# Side-chain replacements in a minibinder against Piso0_005737

The target is the Piso0_005737 protein of *Pichia sorbitophila*, or possibly one domain of it.

Target sequence: MILTCRSLDPQYVMRNETQVKSLEIDEVTWQAIITASLRKLYGIFGEASHFDLVQVFNNDPRLQAIIRIHYADESKFINSLMAYTFKLNRFTGGDIEASSHVKVIEILPD

Starting binder sequence: MREFIERAERVLDEVEHSRLSPREKARRAMRALRRILRAAPLDDRRRRFLYFQAGVHLEVFREAMAAGDEAYAVHVLETLVRRILSIFRHIEAQ

This is the structural model for those sequences.
Amino acid sequence: MILTCRSLDPQYVMRNETQVKSLEIDEVTWQAIITASLRKLYGIFGEASHFDLVQVFNNDPRLQAIIRIHYADESKFINSLMAYTFKLNRFTGGDIEASSHVKVIEILPD
Amino acid sequence: MREFIERAERVLDEVEHSRLSPREKARRAMRALRRILRAAPLDDRRRRFLYFQAGVHLEVFREAMAAGDEAYAVHVLETLVRRILSIFRHIEAQ
């Protein structure tokens, strides 16, 4: 799966363009977001689901990650990520309070 | 960081390949991982996250064992170690 983090508040993004353009989501932040989304929908059994965080992109492209999951778990991860919205600073610790979500850009057969 | 990756890889190998019981695998893995997480050069955010994840996975392990699903219980230990390795490997690559 190729994932991106997007804001649900475009006016916030416009008002805070410099801060948003410099924003980075590191590997532990991706881990925290994905595990929180799984826990929200499926509890601690969801939180303990296996996935590989293969790569994190912060420059080109920005705010994206590649995860590898078992093909049988595809719906579990899609449902969890689509259902989960969050304030970005909850995971990044900064001042960016934009409501955000993770979008699945692409699902690869590998 | 490389030292801690190698130590965590040895933990994973023992969980995956040893003939130890699931409970013994859990006991050894959790002891080793706690020592690794204490000593590894991690910032507080990463250390707290991984300690929290270790607690979650141990709870799921115990519930799986209580339900008699030993294969799943061992899989949960493997998942925890792989998550720790993922974070360690990303730190090393930077």

The site spans a helical stretch of the target from E27 to R39, the adjoining D26, and a segment from I44 to L53 that mixes hydrophobic and polar side chains. The binder meets it with helices 3 and 4. Nothing here is measured in the laboratory: every structure and every effect is a computed prediction. Each variant is built on and compared with the reference, the best design so far, which is initially the starting binder.

## V56M

Swap in V56M and the binder is predicted to end up much weaker. Binder V56, on helix 3, packs against target E47, whereas the methionine variant cannot be placed reliably on the target. The longer side chain may not fit the available space.

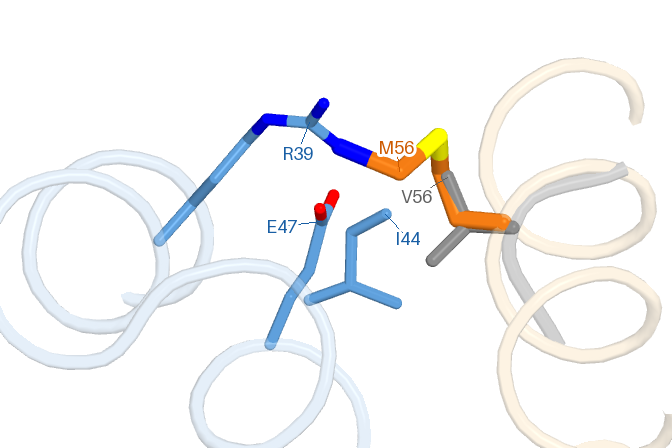
Binder V56M beside target R39, I44 and E47, with the old side chain gray, the new one orange and target residues blue. Only one of the repeated predictions is pictured each time, with dashes for its possible hydrogen bonds; only those that persist from model to model count as bonds in the text.

## E63L

In the presence of E63L, predicted binding appears essentially unaffected. Glutamate and leucine at this helix 3 position both rest against target F45, suggesting that the contact does not depend on charge. The replacement is not retained.

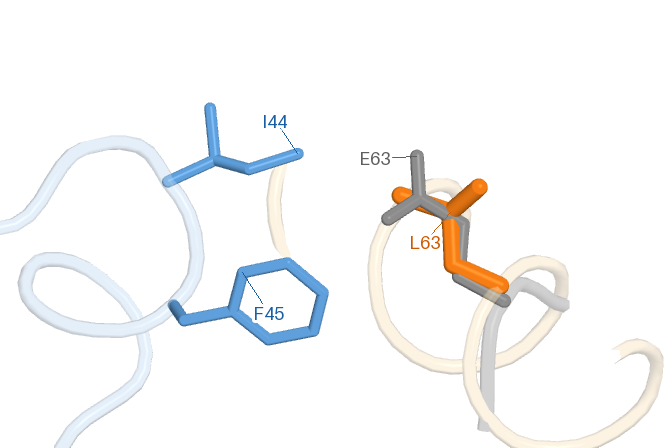
Binder E63L with target I44 and F45.

## E59D

The computed result for E59D is much tighter binding. Binder E59, on helix 3, lies against target I44. The shorter aspartate only grazes it, and binder V56 now packs on I44. Withdrawing a carboxylate may let a better-suited, nonpolar partner reach the isoleucine. This variant becomes the reference.

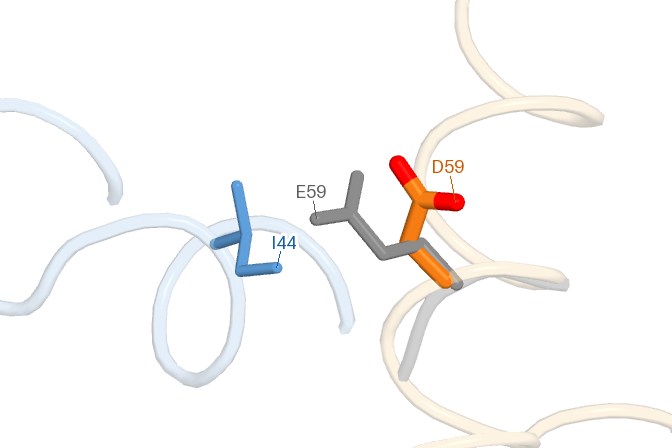
Binder E59D with target I44.

## I87A

Introducing I87A should make predicted binding much weaker. In the reference, I87 on helix 4 packs against target Q31, while alanine scarcely reaches Q31 or E27. Binder R83 also loses its hydrogen bond to Q31, and binder Y72 its contact with target F45. The bulk of isoleucine probably helps seat the whole helix.

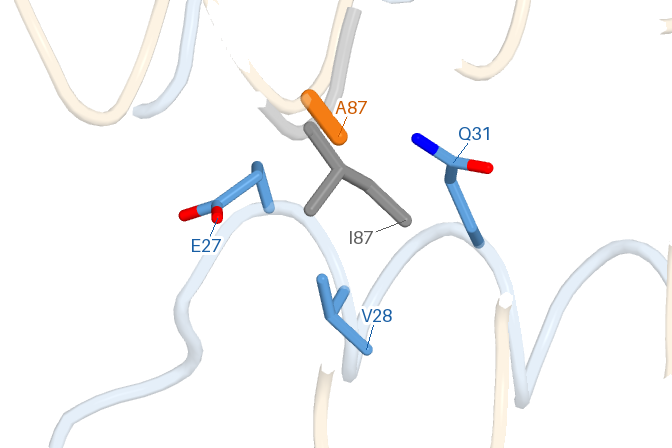
Binder I87A with target E27, V28 and Q31.

## R83L

Swapping in R83L leaves a much weaker binder in the prediction. Binder R83, on helix 4, packs against and hydrogen-bonds to target Q31, and also bonds to the backbone of target E47 and S49. Leucine cannot supply these bonds, and no dependable binding arrangement emerges.

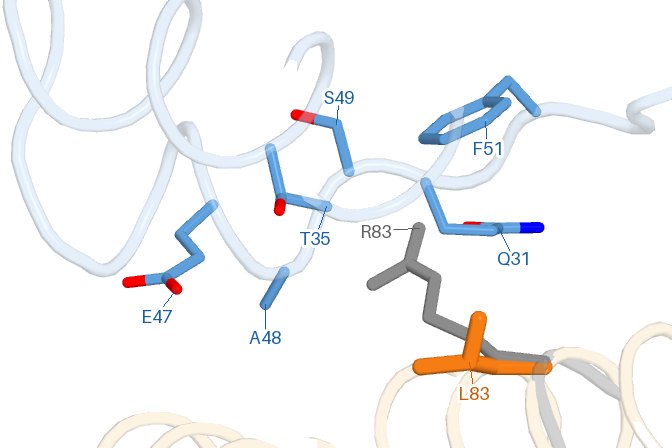
Binder R83L, laid onto the reference pose, with target Q31, E47 and S49.

## R83Y

With R83Y present, modelled binding appears greatly diminished, and the binder's position is uncertain. A rigid ring with a single hydroxyl seems unable to link target Q31 to the E47 and S49 backbone as arginine does.

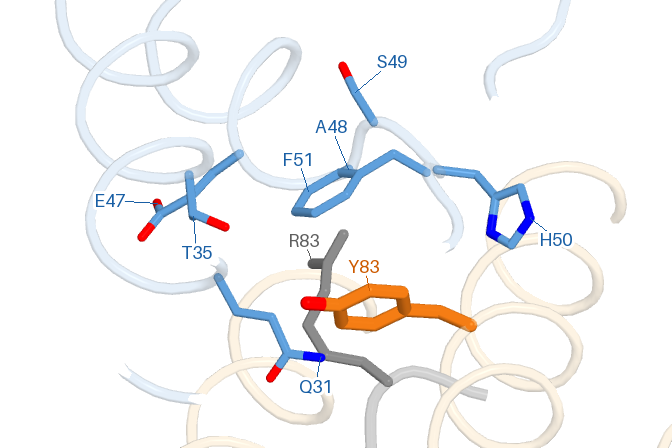
Binder R83Y with target Q31, E47, S49 and H50.

## R46P

The calculation for R46P gives much weaker binding. Binder R46, early in helix 3, forms a salt bridge with target D26 and packs on target V28. Proline keeps only the packing and may also strain the helix. New hydrogen bonds, from binder R45 to the target F91 backbone and from binder H90 to target E27, do not compensate.

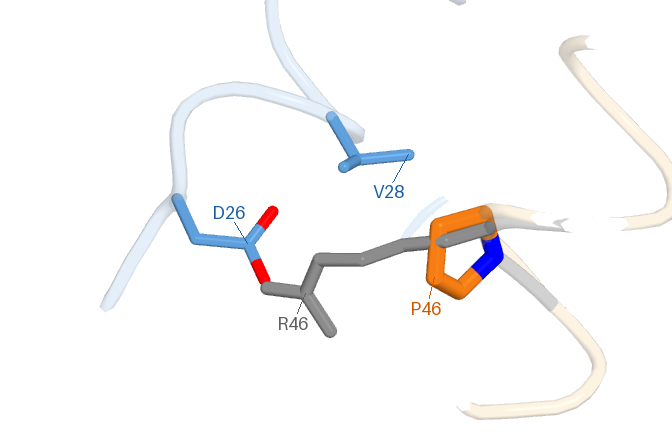
Binder R46P with target D26 and V28.

## R83H

Adding R83H is expected to weaken binding greatly, and the model finds no convincing placement. Histidine can form hydrogen bonds, but is probably too short to span target Q31 and the E47 and S49 backbone.

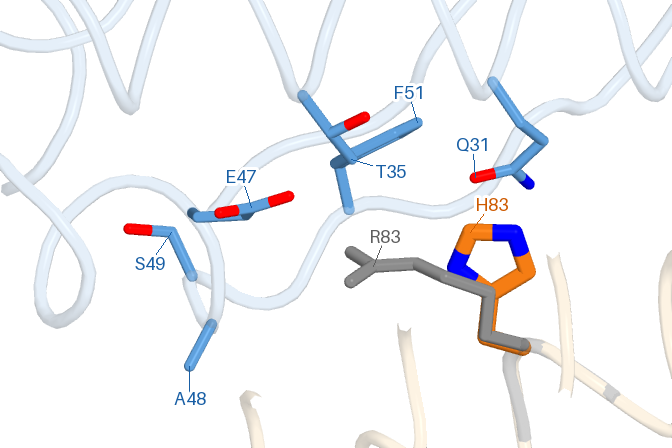
Binder R83H, laid onto the reference pose, with target Q31, E47 and S49.

## Y72I

Swap in Y72I and the modelled binder ends up far weaker. Binder Y72, on helix 4, packs against target F45, while isoleucine makes no lasting target contact. Binder V56 also loses target I44. Hydrophobicity without the ring's reach appears insufficient.

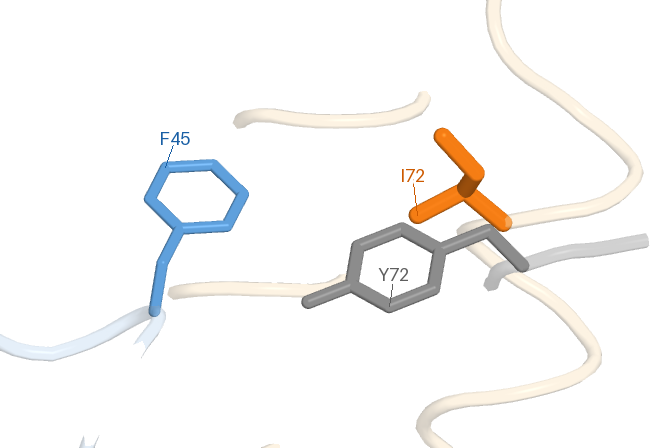
Binder Y72I with target F45.

## R83K

In the presence of R83K, predicted binding appears diminished, though less severely than with leucine, tyrosine or histidine. Lysine only brushes target Q31, T35 and E47, without arginine's hydrogen bonds. Length and positive charge may preserve part of the role, with the branched guanidinium group needed for the rest.

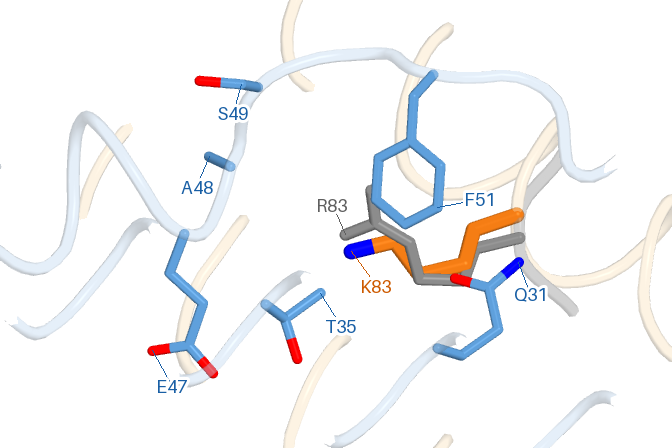
Binder R83K with target Q31, T35, E47 and S49.

## Y72N

For Y72N, the computation gives much weaker binding. Asparagine gives up tyrosine's packing on target F45 and finds no stable partner on the target. With a polar and a nonpolar replacement both losing this contact, the large ring is the likely requirement.

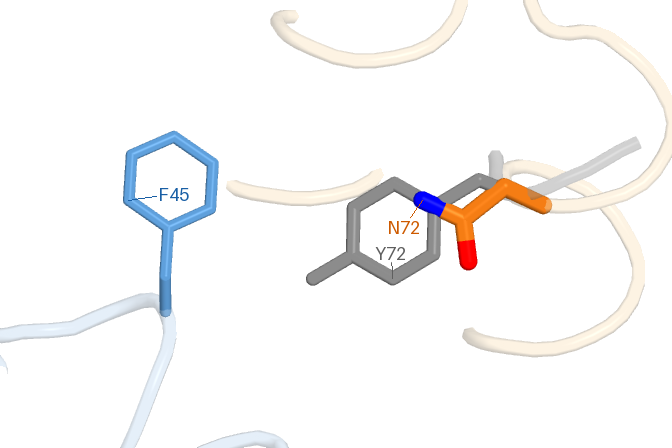
Binder Y72N with target F45.

## R46A

Adding R46A should weaken modelled binding sharply. Alanine still touches target V28 but has no salt bridge to target D26, and new contacts of binder R45 with V28 and binder H90 with target E27 do not offset this. Because alanine suits helices, the lost charge pair may explain the proline result too.

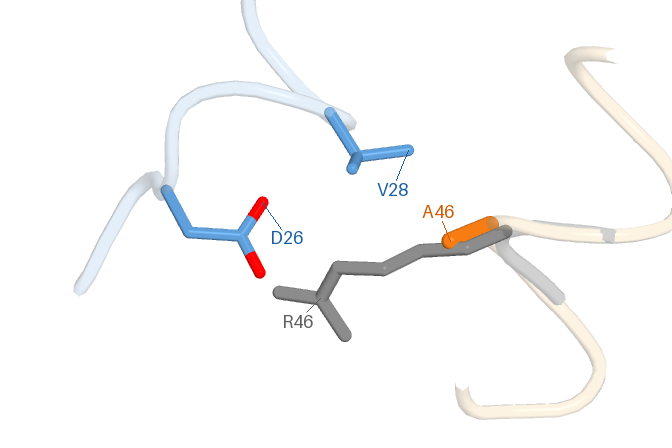
Binder R46A with target D26 and V28.

## F49Y

Swapping in F49Y yields a far weaker predicted binder. Like phenylalanine, tyrosine at this helix 3 position packs on target V28, Q31 and A32, and it adds hydrogen bonds to T35 and the Q31 backbone. These contacts do not explain the loss, although burying a hydroxyl might cost more than its bonds return.

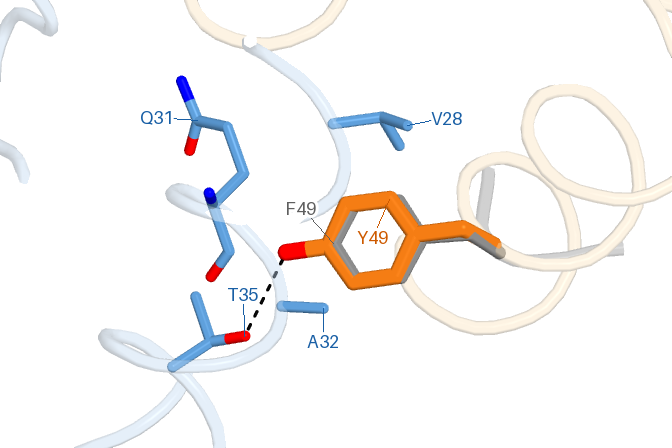
Binder F49Y with target V28, Q31, A32 and T35.

## I91V

With I91V present, predicted binding appears enhanced. Binder I91, on helix 4, has no persistent target contact, and valine only skims target E27. So light a touch hardly accounts for the gain, which may be indirect. This variant, which also carries E59D, becomes the reference.

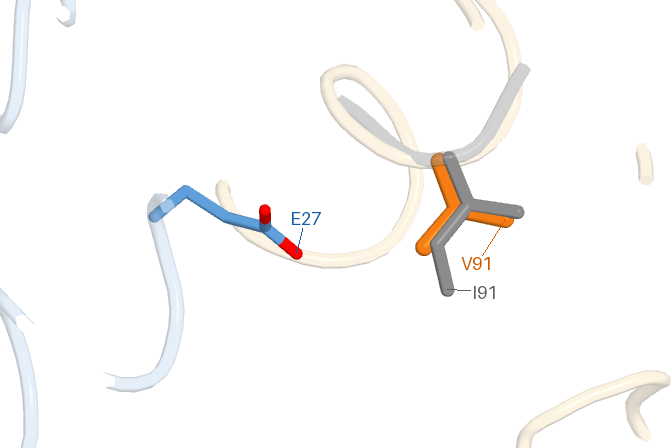
Binder I91V with target E27.

## R45Y

The computed effect of R45Y is much weaker binding. Binder R45, on helix 3, forms a salt bridge with target D26 and a hydrogen bond to target T29. The tyrosine variant has no trustworthy bound structure, plausibly because a neutral ring cannot replace the charge pair.

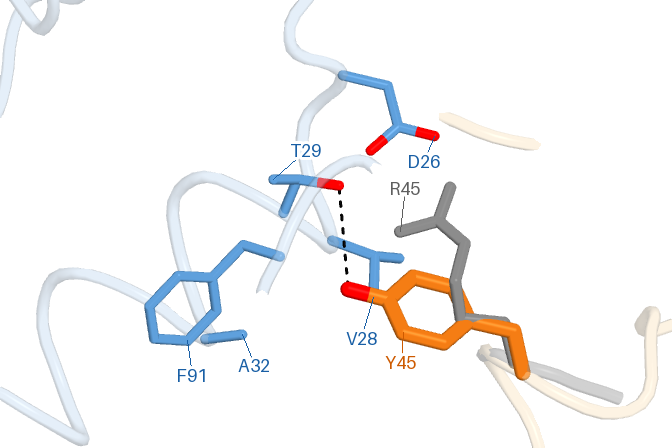
Binder R45Y with target D26, V28 and T29.

## R46K

Adding R46K is predicted to make binding much weaker. In the current reference, R46 forms salt bridges with target D26 and E27, whereas lysine keeps only the packing on V28. Binder H90 gains a hydrogen bond to E27, and binder Q53 stops packing on target E47. Charge alone seems inadequate without arginine's reach and geometry.

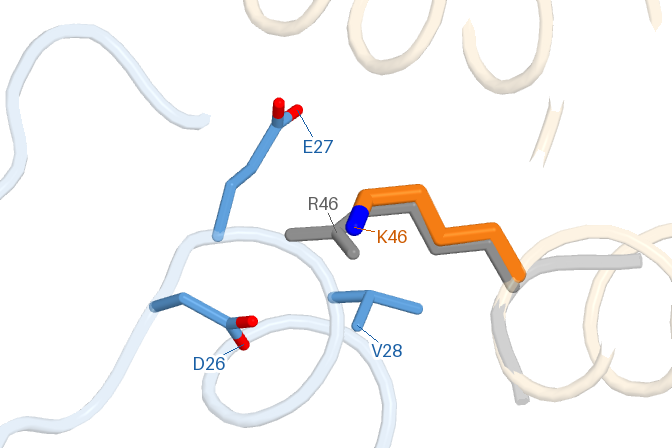
Binder R46K with target D26, E27 and V28.

## V56A

Swap in V56A and the binder is expected to end up much weaker. Valine packs on target I44 and E47, but alanine makes only a glancing contact with E47. Taken with V56M, this suggests a space closely matched to valine.

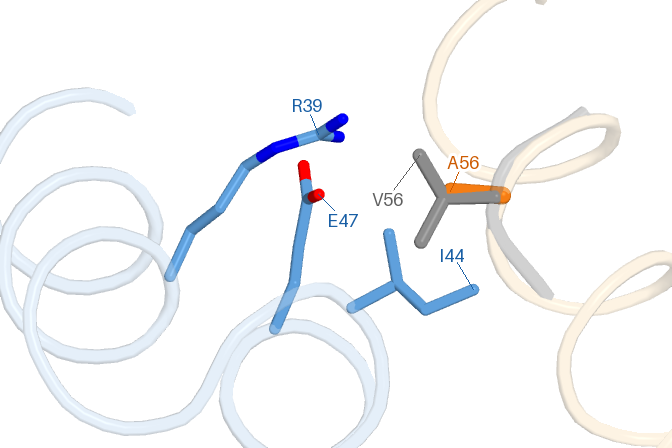
Binder V56A with target R39, I44 and E47.

## The resulting design

The best design carries E59D and I91V. It is predicted to bind much more tightly than the starting binder, through a confidently modelled interface.

Final binder sequence: MREFIERAERVLDEVEHSRLSPREKARRAMRALRRILRAAPLDDRRRRFLYFQAGVHLDVFREAMAAGDEAYAVHVLETLVRRILSIFRHVEAQ

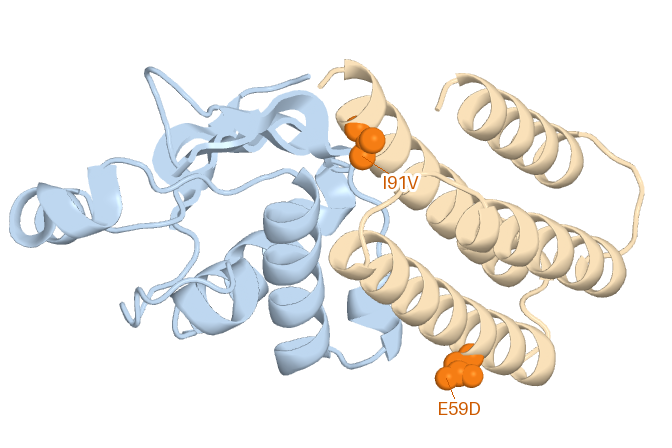
The final complex, with the target pale blue, the binder pale orange and the side chains that differ from the start as orange spheres.

## What the target asks of a binder

The predictions favor arginine at binder positions 45 and 46, facing the acidic target residues D26 and E27, and at position 83, linking target Q31 to the E47 and S49 backbone. Lysine is not an adequate substitute at 46 or 83.

Around these polar anchors they favor closely fitted packing. Binder F49 covers target V28, Q31 and A32, binder I87 lies on V28 and Q31, binder V56 meets I44 and E47, and binder Y72 reaches F45. At the margins, the smaller D59 and V91 are preferred, and position 63 accepts glutamate or leucine. Binder Q53, H57, V60, T79, R82 and H90 also contact the target but remain untested.

The changes to avoid, on these predictions, are replacing the three arginines, shrinking I87, removing the ring at 72, exchanging V56 for a longer or shorter side chain, and adding a hydroxyl to F49, even though it brings extra hydrogen bonds.